A minibinder for a fungal reductase, mutation by mutation

The surface this binder covers is a helix and a neighbouring strand, with their flanking loops, on NADPH-dependent 1-acyldihydroxyacetone phosphate reductase from Hypocreomycetidae. The 79-residue binder meets it mainly with its own first strand and first helix. All structures and binding outcomes here come from computation, and none is measured.

The target sequence, possibly just one domain: MGIPANKKTVLITGCTPGGIGHALAREFHAKGLHVIATARRPEVLKDLSDLGLTTLPLDVTNAESIATCKKDVAELTGGRLDFLVNNA

The starting binder: QNFDIPDDRIVARIVVPPFPGKDGRPLTRAEAEENARFIVEIFTKALKEAAKNKPLLARFELRYRNGTPFVETHVAILN

Backbone model:
Amino acid sequence: MGIPANKKTVLITGCTPGGIGHALAREFHAKGLHVIATARRPEVLKDLSDLGLTTLPLDVTNAESIATCKKDVAELTGGRLDFLVNNA
Amino acid sequence: QNFDIPDDRIVARIVVPPFPGKDGRPLTRAEAEENARFIVEIFTKALKEAAKNKPLLARFELRYRNGTPFVETHVAILN
């Protein structure tokens, strides 16, 4: 199932708890966006997935991980992503 | 004041370009500015939460790369 119509989407890299990316994910979600939050190990993002955010693994230093994440995001968004937050 | 944040004080460089969707049409300047204001509002609240009790400096710029607008954010958390 894709993103609800008329809801903007944002992909955020580096969402490990305690950092700026994690806070951004929560605030974008509070503002009504569909958030795709990423971390190298997405199990650390369980609090976000429990709130209904989408979580995906992403290792920005690994080309295969990047390619997989891009494919998953394209499938989830139907090829439309409104914002990308590069929080390396 | 238009102070730059010194490089040794920067703790994050965050880039938020809008993606062209399948529509492919570039944003107008007005649309890019509206998106930038929206981004600044969200970032400000999230950065304050992440900084907890510490003061922070944040500089936001609306910039263009190959005709695509993006927001560049430089963040320093003081102390």
């Amino acid at each position: 199932m894709g993103i609800p119509a008329n809801k903007k989407t944002v992909l955020i890299t580096g969402c490990t708890p305690g950092g700026i990316g994690h806070a951004l994910a929560r605030e974008f979600h509070a503002k009504g966006l569909h958030v795709i939050a990423t971390a190298r190990r997405p199990e650390v993002l369980k609090d976000l997935s429990d709130l209904g955010l989408t979580t995906l693994p992403l290792d920005v230093t690994n080309a295969e991980s990047i390619a997989t994440c891009k494919k998953d995001v394209a499938e989830l968004t139907g090829g439309r992503l409104d914002f990308l937050v590069n929080n390396a | 004041q238009n102070f730059d944040i010194p490089d040794d004080r920067i703790v994050a460089r965050i880039v938020v370009p809008p993606f062209p969707g399948k529509d492919g049409r570039p944003l107008t300047r007005a649309e890019a500015e509206e998106n930038a204001r929206f981004i600044v509002e969200i970032f400000t609240k999230a950065l304050k939460e992440a900084a907890k009790n510490k003061p922070l400096l944040a500089r936001f710029e609306l910039r263009y790369r190959n005709g695509t607008p993006f927001v560049e954010t430089h963040v320093a958390i003081l102390n």

Every mutation is in the binder. Each variant is built on and compared with the running best, initially the starting design.

Do you think Phe38Gly, Phe43Asp and Ala46Phe push predicted affinity up or down? These helix positions touch the target's Leu33 and Phe83; Leu24, Phe28 and Val85; and Ala23 and Leu24, respectively. Down, with no reliable pose. Removing two rings and adding a charge probably spoils hydrophobic packing.

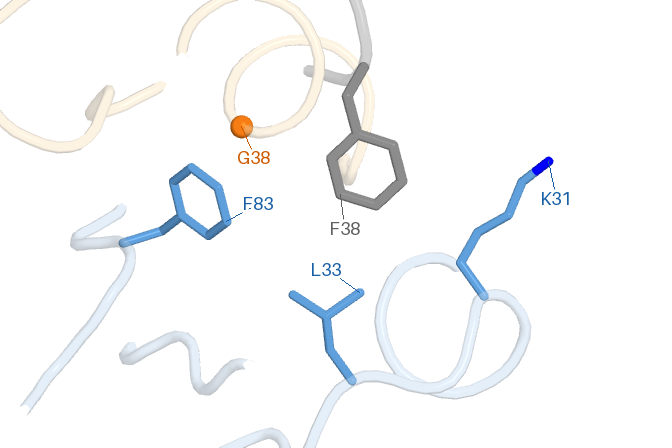
Phe38Gly, overlaid on the earlier pose near the target's Lys31, Leu33 and Phe83, with the old side chain gray, the new orange and target residues blue. The close-ups each come from a single predicted structure, whose polar contacts are dashed; a bond that most other predictions lack is treated as absent in the text.

In what direction, if any, do Ile14Phe, Lys22Arg and Ala46Leu move modelled binding? Strand residue Ile14 grazes the target's Ile20, Leu24 and Val85 through Asn87, loop residue Lys22 brushes its Gly78 and Gly79, and Ala46 meets its helix. Downward, and the binder's placement becomes uncertain. Crowding at 14 or 46 is plausible.

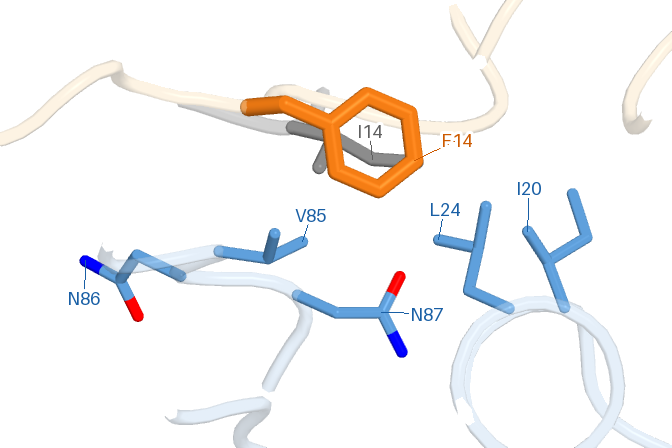
Ile14Phe with the target's Ile20, Leu24, Val85 and Asn87.

Is the Ile42Tyr, Phe43Tyr and Ala50Phe variant predicted to bind more strongly? Helix residue Ile42 rests on the target's Glu27, Phe28 and Lys31, Phe43 on its Leu24, Phe28 and Val85, and Ala50 on its Ile20. No, more weakly, without a settled pose. All three side chains grow, perhaps holding the helices apart.

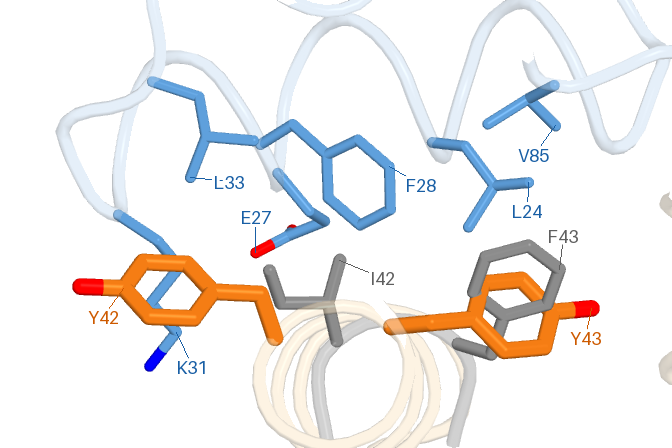
Ile42Tyr and Phe43Tyr with the target's Leu24, Glu27, Phe28 and Lys31.

How does Ile39Tyr affect the computed favourability of binding? This helix isoleucine sits against the target's Phe28 and Phe83. It goes down, and no convincing complex emerges. The mutation stands alone, so the loss is its own: a long, hydroxyl-tipped ring probably fits this greasy spot poorly.

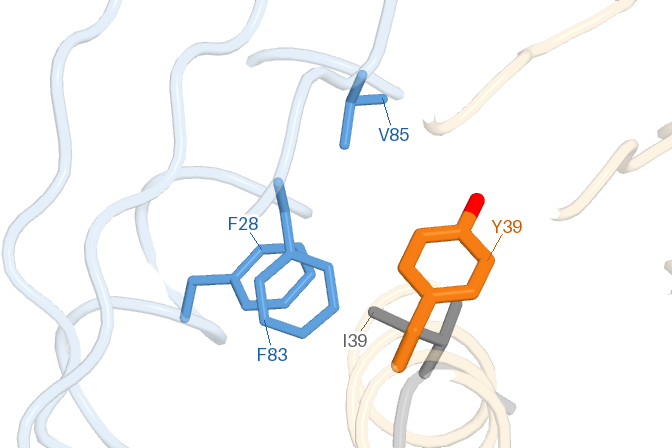
Ile39Tyr with the target's Phe28, Phe83 and Val85.

What verdict would you give Val15Met, Phe43Tyr and Lys45Tyr? Val15 shares a backbone hydrogen bond with the target's Asn86, Phe43 lies against its hydrophobic patch, and helix residue Lys45 forms a salt bridge with its Glu27. Unfavourable; predicted binding falls and the pose is unclear. Losing the bridge or burying a hydroxyl could be responsible.

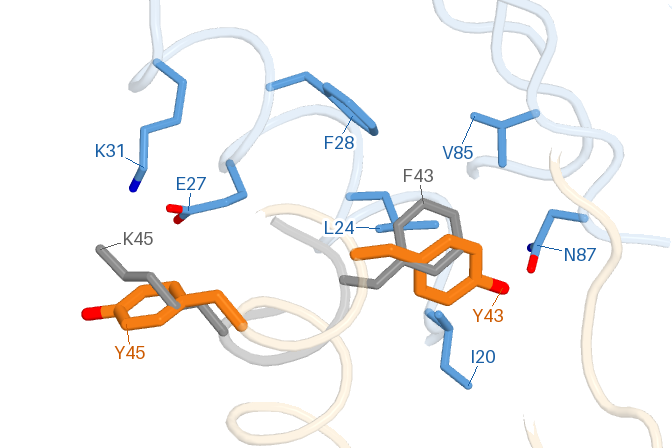
Phe43Tyr and Lys45Tyr with the target's Leu24, Glu27, Phe28 and Val85.

Would you expect Pro17Glu, Glu41Ile and Glu49Pro to raise or lower affinity? Strand residue Pro17 touches the target's Leu84, and in the binder's helix Glu41 pairs with the target's Lys31 while Glu49 has no steady partner. They lower it in the model, leaving no dependable pose. A charge beside leucine, a lost salt bridge and a helix-disrupting proline are all suspects.

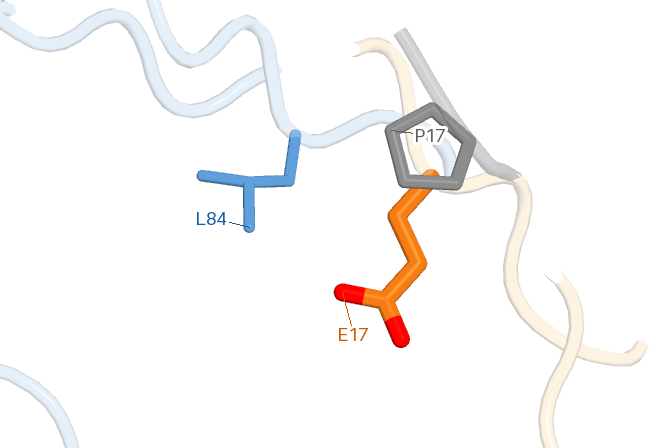
Pro17Glu beside the target's Leu84.

Which way do Glu41Lys, Ile42Phe and Ala46Leu move predicted binding? All three positions face the target's helix, between Ala23 and Lys31. Downward, with the docking unresolved. Lys41 might repel the target's Lys31, and the larger neighbours might not fit.

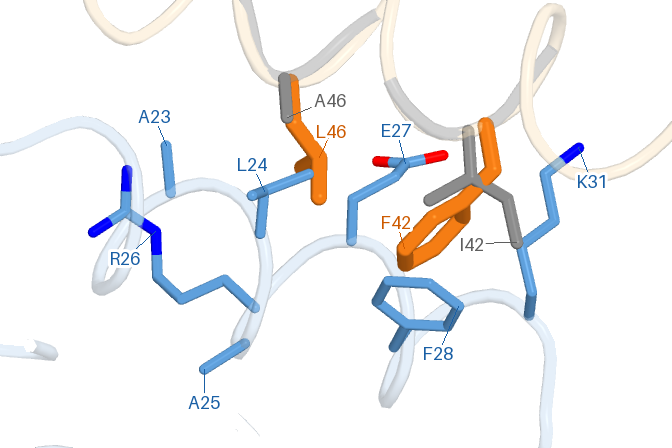
Ala46Leu and Ile42Phe, overlaid on the earlier pose near the target's Ala23, Leu24, Glu27 and Phe28.

Do Ile42Met, Lys45Leu and Ala50Asp make a stronger predicted binder? Ile42 and Lys45 both touch the target's Glu27, and Ala50 its Ile20. No, a weaker one that lacks a trustworthy pose. Aspartate seems a poor partner for isoleucine, though its effect is not isolated.

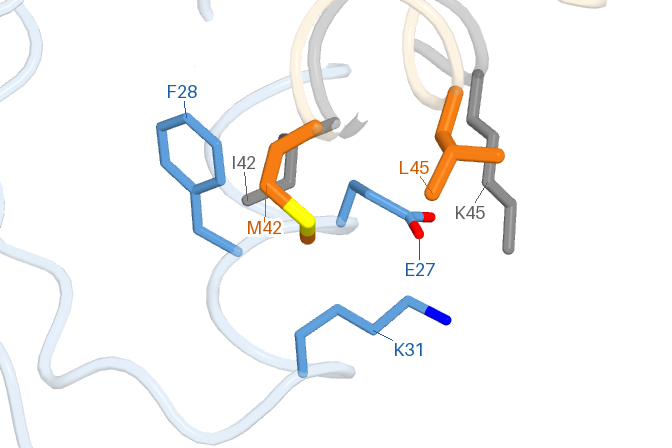
Ile42Met and Lys45Leu with the target's Glu27, Phe28 and Lys31.

How does modelled binding respond to Arg13Tyr, Phe38Tyr and Ala46Leu? Strand residue Arg13 skims the target's Asn86, Phe38 covers its Leu33 and Phe83, and Ala46 its Ala23 and Leu24. It becomes less favourable, with no clear placement. Every enlargement of Ala46 has accompanied a loss, suggesting tight space, but always alongside other mutations.

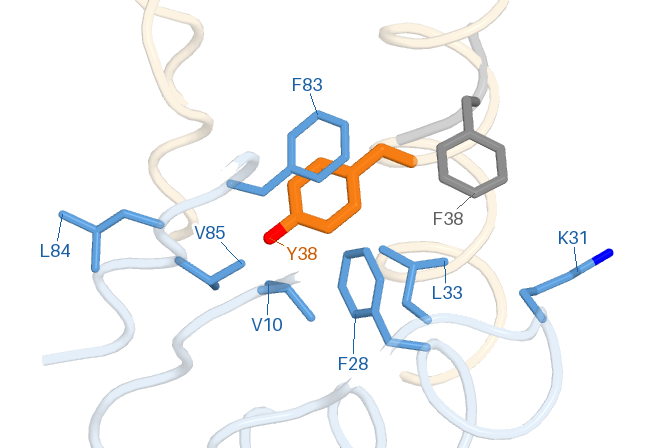
Phe38Tyr, overlaid on the earlier pose near the target's Phe28, Leu33 and Phe83.

What is your verdict on Phe38Leu, Glu41Gly and Lys45Tyr? They replace the ring against the target's Leu33 and Phe83 and the charged partners of its Lys31 and Glu27. Unfavourable; computed binding drops and the pose is doubtful. Reduced packing, lost charge pairs and a helix loosened by glycine may all contribute.

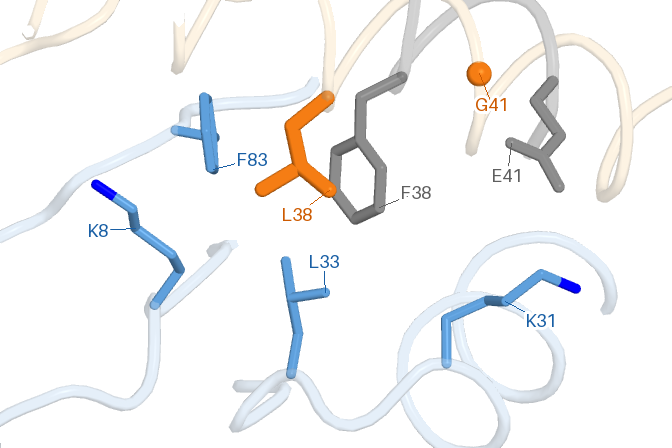
Phe38Leu and Glu41Gly with the target's Lys31, Leu33 and Phe83.

Does Glu49Arg push predicted affinity up or down? The helix glutamate makes no lasting target contact. Neither, it seems, so the starting design stays. Arg49 forms a salt bridge with the target's Glu27, but the binder's Phe19 loses its backbone hydrogen bond to the target's Asp82, perhaps cancelling any gain.

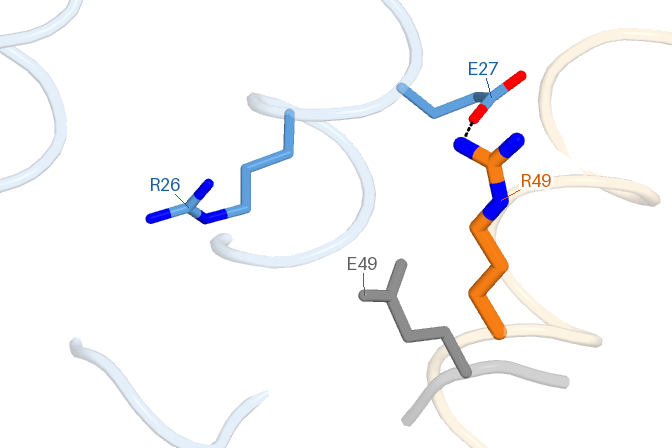
Glu49Arg with the target's Arg26 and Glu27.

Where, if anywhere, does Pro18Leu move modelled binding? This strand proline only grazes the target's Asp82. Sharply upward, making this the running best. Leu18 packs against the target's Phe83, and the binder's Ile14 gains contact with the target's Asn87, though Phe43 leaves the target's Val85. Leucine probably helps by covering the aromatic ring, and may suit a strand better than proline.

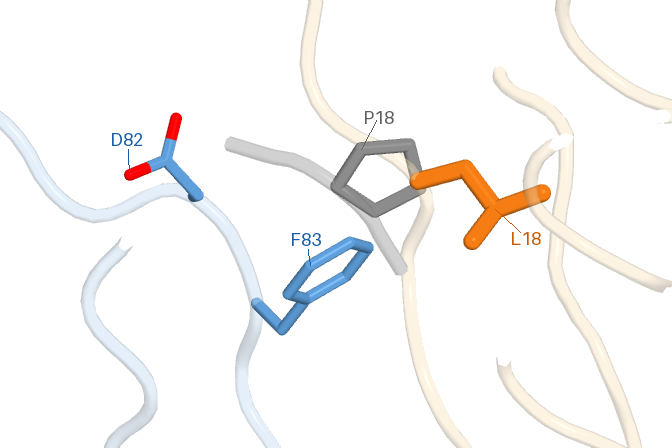
Pro18Leu with the target's Asp82 and Phe83.

Is the Val15Ile variant predicted to beat the running best? Val15 holds the target's Asn86 through its backbone. No, it is about equivalent and is not kept. Ile15 makes the same hydrogen bond, which presumably gains nothing from an extra side-chain carbon.

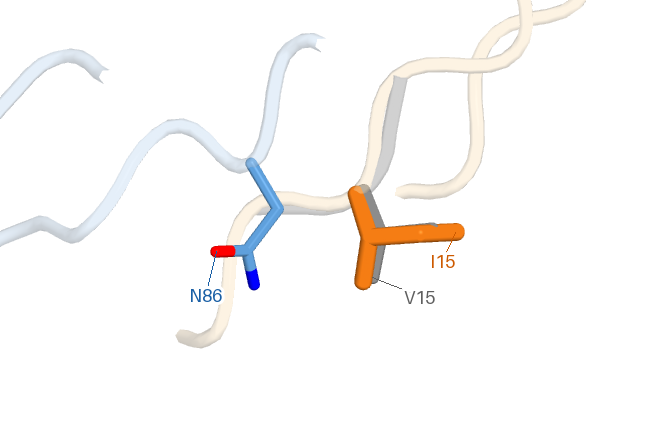
Val15Ile beside the target's Asn86.

How do Phe19Leu, Phe38Tyr and Lys45Glu affect computed favourability? Loop residue Phe19 now spans the target's Leu81 through Leu84, Phe38 covers its Leu33 and Phe83, and Lys45 leans on its Glu27. It falls steeply. Leu19 reaches only the target's Leu81, Tyr38 keeps both partners, and Glu45 brings negative charge beside the target's Glu27. Lost coverage and repulsion likely outweigh the few contacts gained elsewhere.

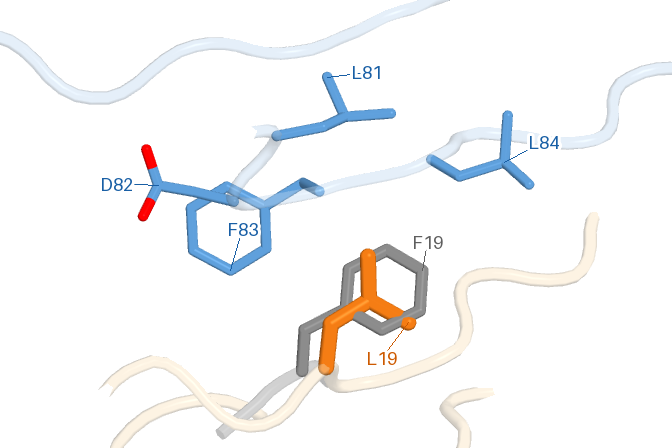
Phe19Leu with the target's Leu81, Asp82, Phe83 and Leu84.

How would you judge Gln1Asn, Phe38Trp and Ile42Leu? Terminal Gln1 has no steady contact, Phe38 meets the target's Leu33 and Phe83, and Ile42 its Glu27, Phe28 and Lys31. Very unfavourable for predicted binding. The pose shifts: Trp38 touches the target's Ile3 and Phe83, Leu42 moves to its Leu33, and Val15 loses the backbone bond to its Asn86. The reshaped helix face may pull the strands out of alignment.

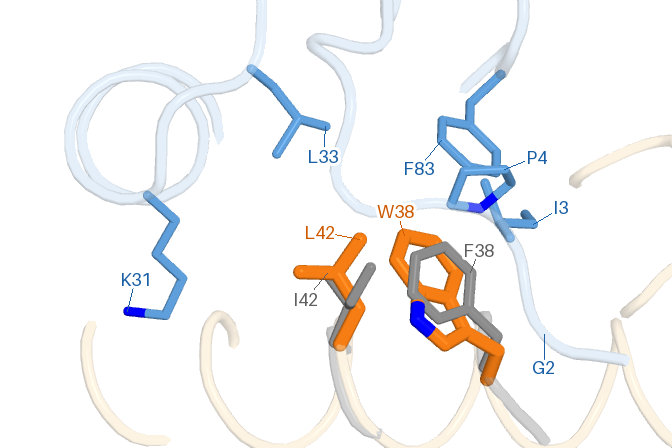
Ile42Leu and Phe38Trp near the target's Ile3, Leu33 and Phe83, with the old binder overlaid on the new pose.

Do you expect Val15Ile, Lys22Arg and Lys45Pro to push affinity up or down? Val15 bonds to the target's Asn86, Lys22 now brushes its Arg80, and Lys45 touches its Glu27. Up, the model says, and all three are carried forward. Ile15 and Pro45 keep those contacts, Arg22 sits near the like-charged Arg80, and the binder's Val16 loses the target's Phe83. These contacts do not explain the gain. Val15Ile was neutral alone, which points tentatively to the other two.

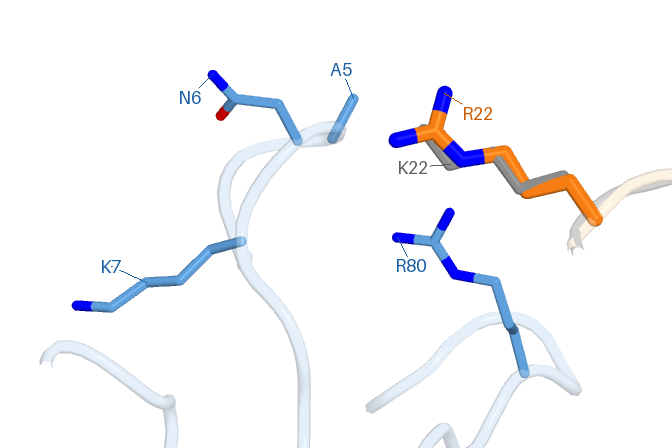
Lys22Arg with the target's Ala5, Asn6 and Arg80.

In what direction do Ala12Gln, Pro17Met and Ile42Val move predicted binding? Strand residue Ala12 scarcely reaches the target's Ile20, Pro17 touches its Leu84, and Ile42 its Glu27, Phe28 and Lys31. Upward, and all three stay. Gln12 hydrogen-bonds to the target's Asn87, Met17 adds a backbone bond to its Leu84, and Val42 keeps Glu27 and Phe28. Phe19 also regains its backbone bond to the target's Asp82. Methionine has the backbone NH that proline lacks, so better strand pairing is a likely contributor, though no mutation is isolated.

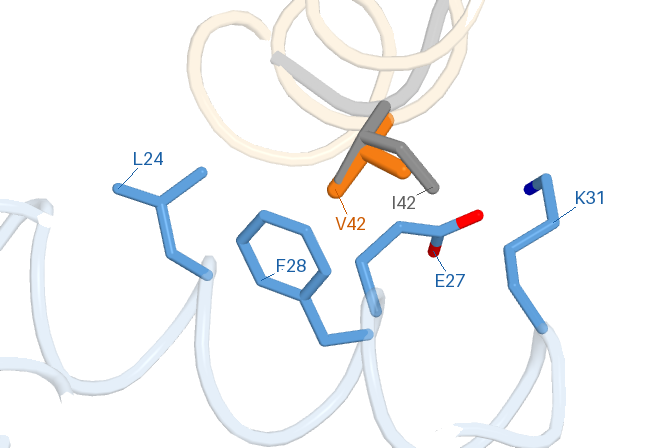
Ile42Val with the target's Glu27, Phe28 and Lys31.

That variant is the best overall, with a confidently modelled interface and far stronger predicted binding than the start. It carries Ala12Gln, Val15Ile, Pro17Met, Pro18Leu, Lys22Arg, Ile42Val and Lys45Pro.

Its sequence: QNFDIPDDRIVQRIIVMLFPGRDGRPLTRAEAEENARFIVEVFTPALKEAAKNKPLLARFELRYRNGTPFVETHVAILN

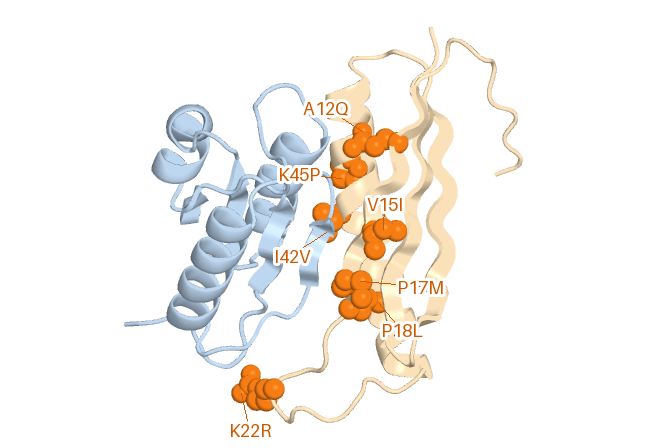
The final complex, with the target pale blue, the binder pale orange and side chains that differ from the start as orange spheres.

The predictions favour a binder that pairs with the target's strand, with backbone bonds from positions 15, 17 and 19 to its Asn86, Leu84 and Asp82, and a polar residue at 12 reaching its Asn87. The clearest gain is leucine in place of proline at 18, against the target's Phe83, with the broad Phe19 ring alongside.

On the binder's helix, they favour Phe38, Ile39 and Phe43 over the target's hydrophobic patch of Leu24, Phe28, Leu33 and Phe83, a compact branched residue at 42, and alanines at 46 and 50. Tyrosine at 39 is predicted to hurt on its own. On the weaker evidence of combined mutations, also avoid extra bulk at 42, 46 and 50, charges against the hydrophobic patch, a smaller residue at 19, and an acid at 45 facing the target's Glu27.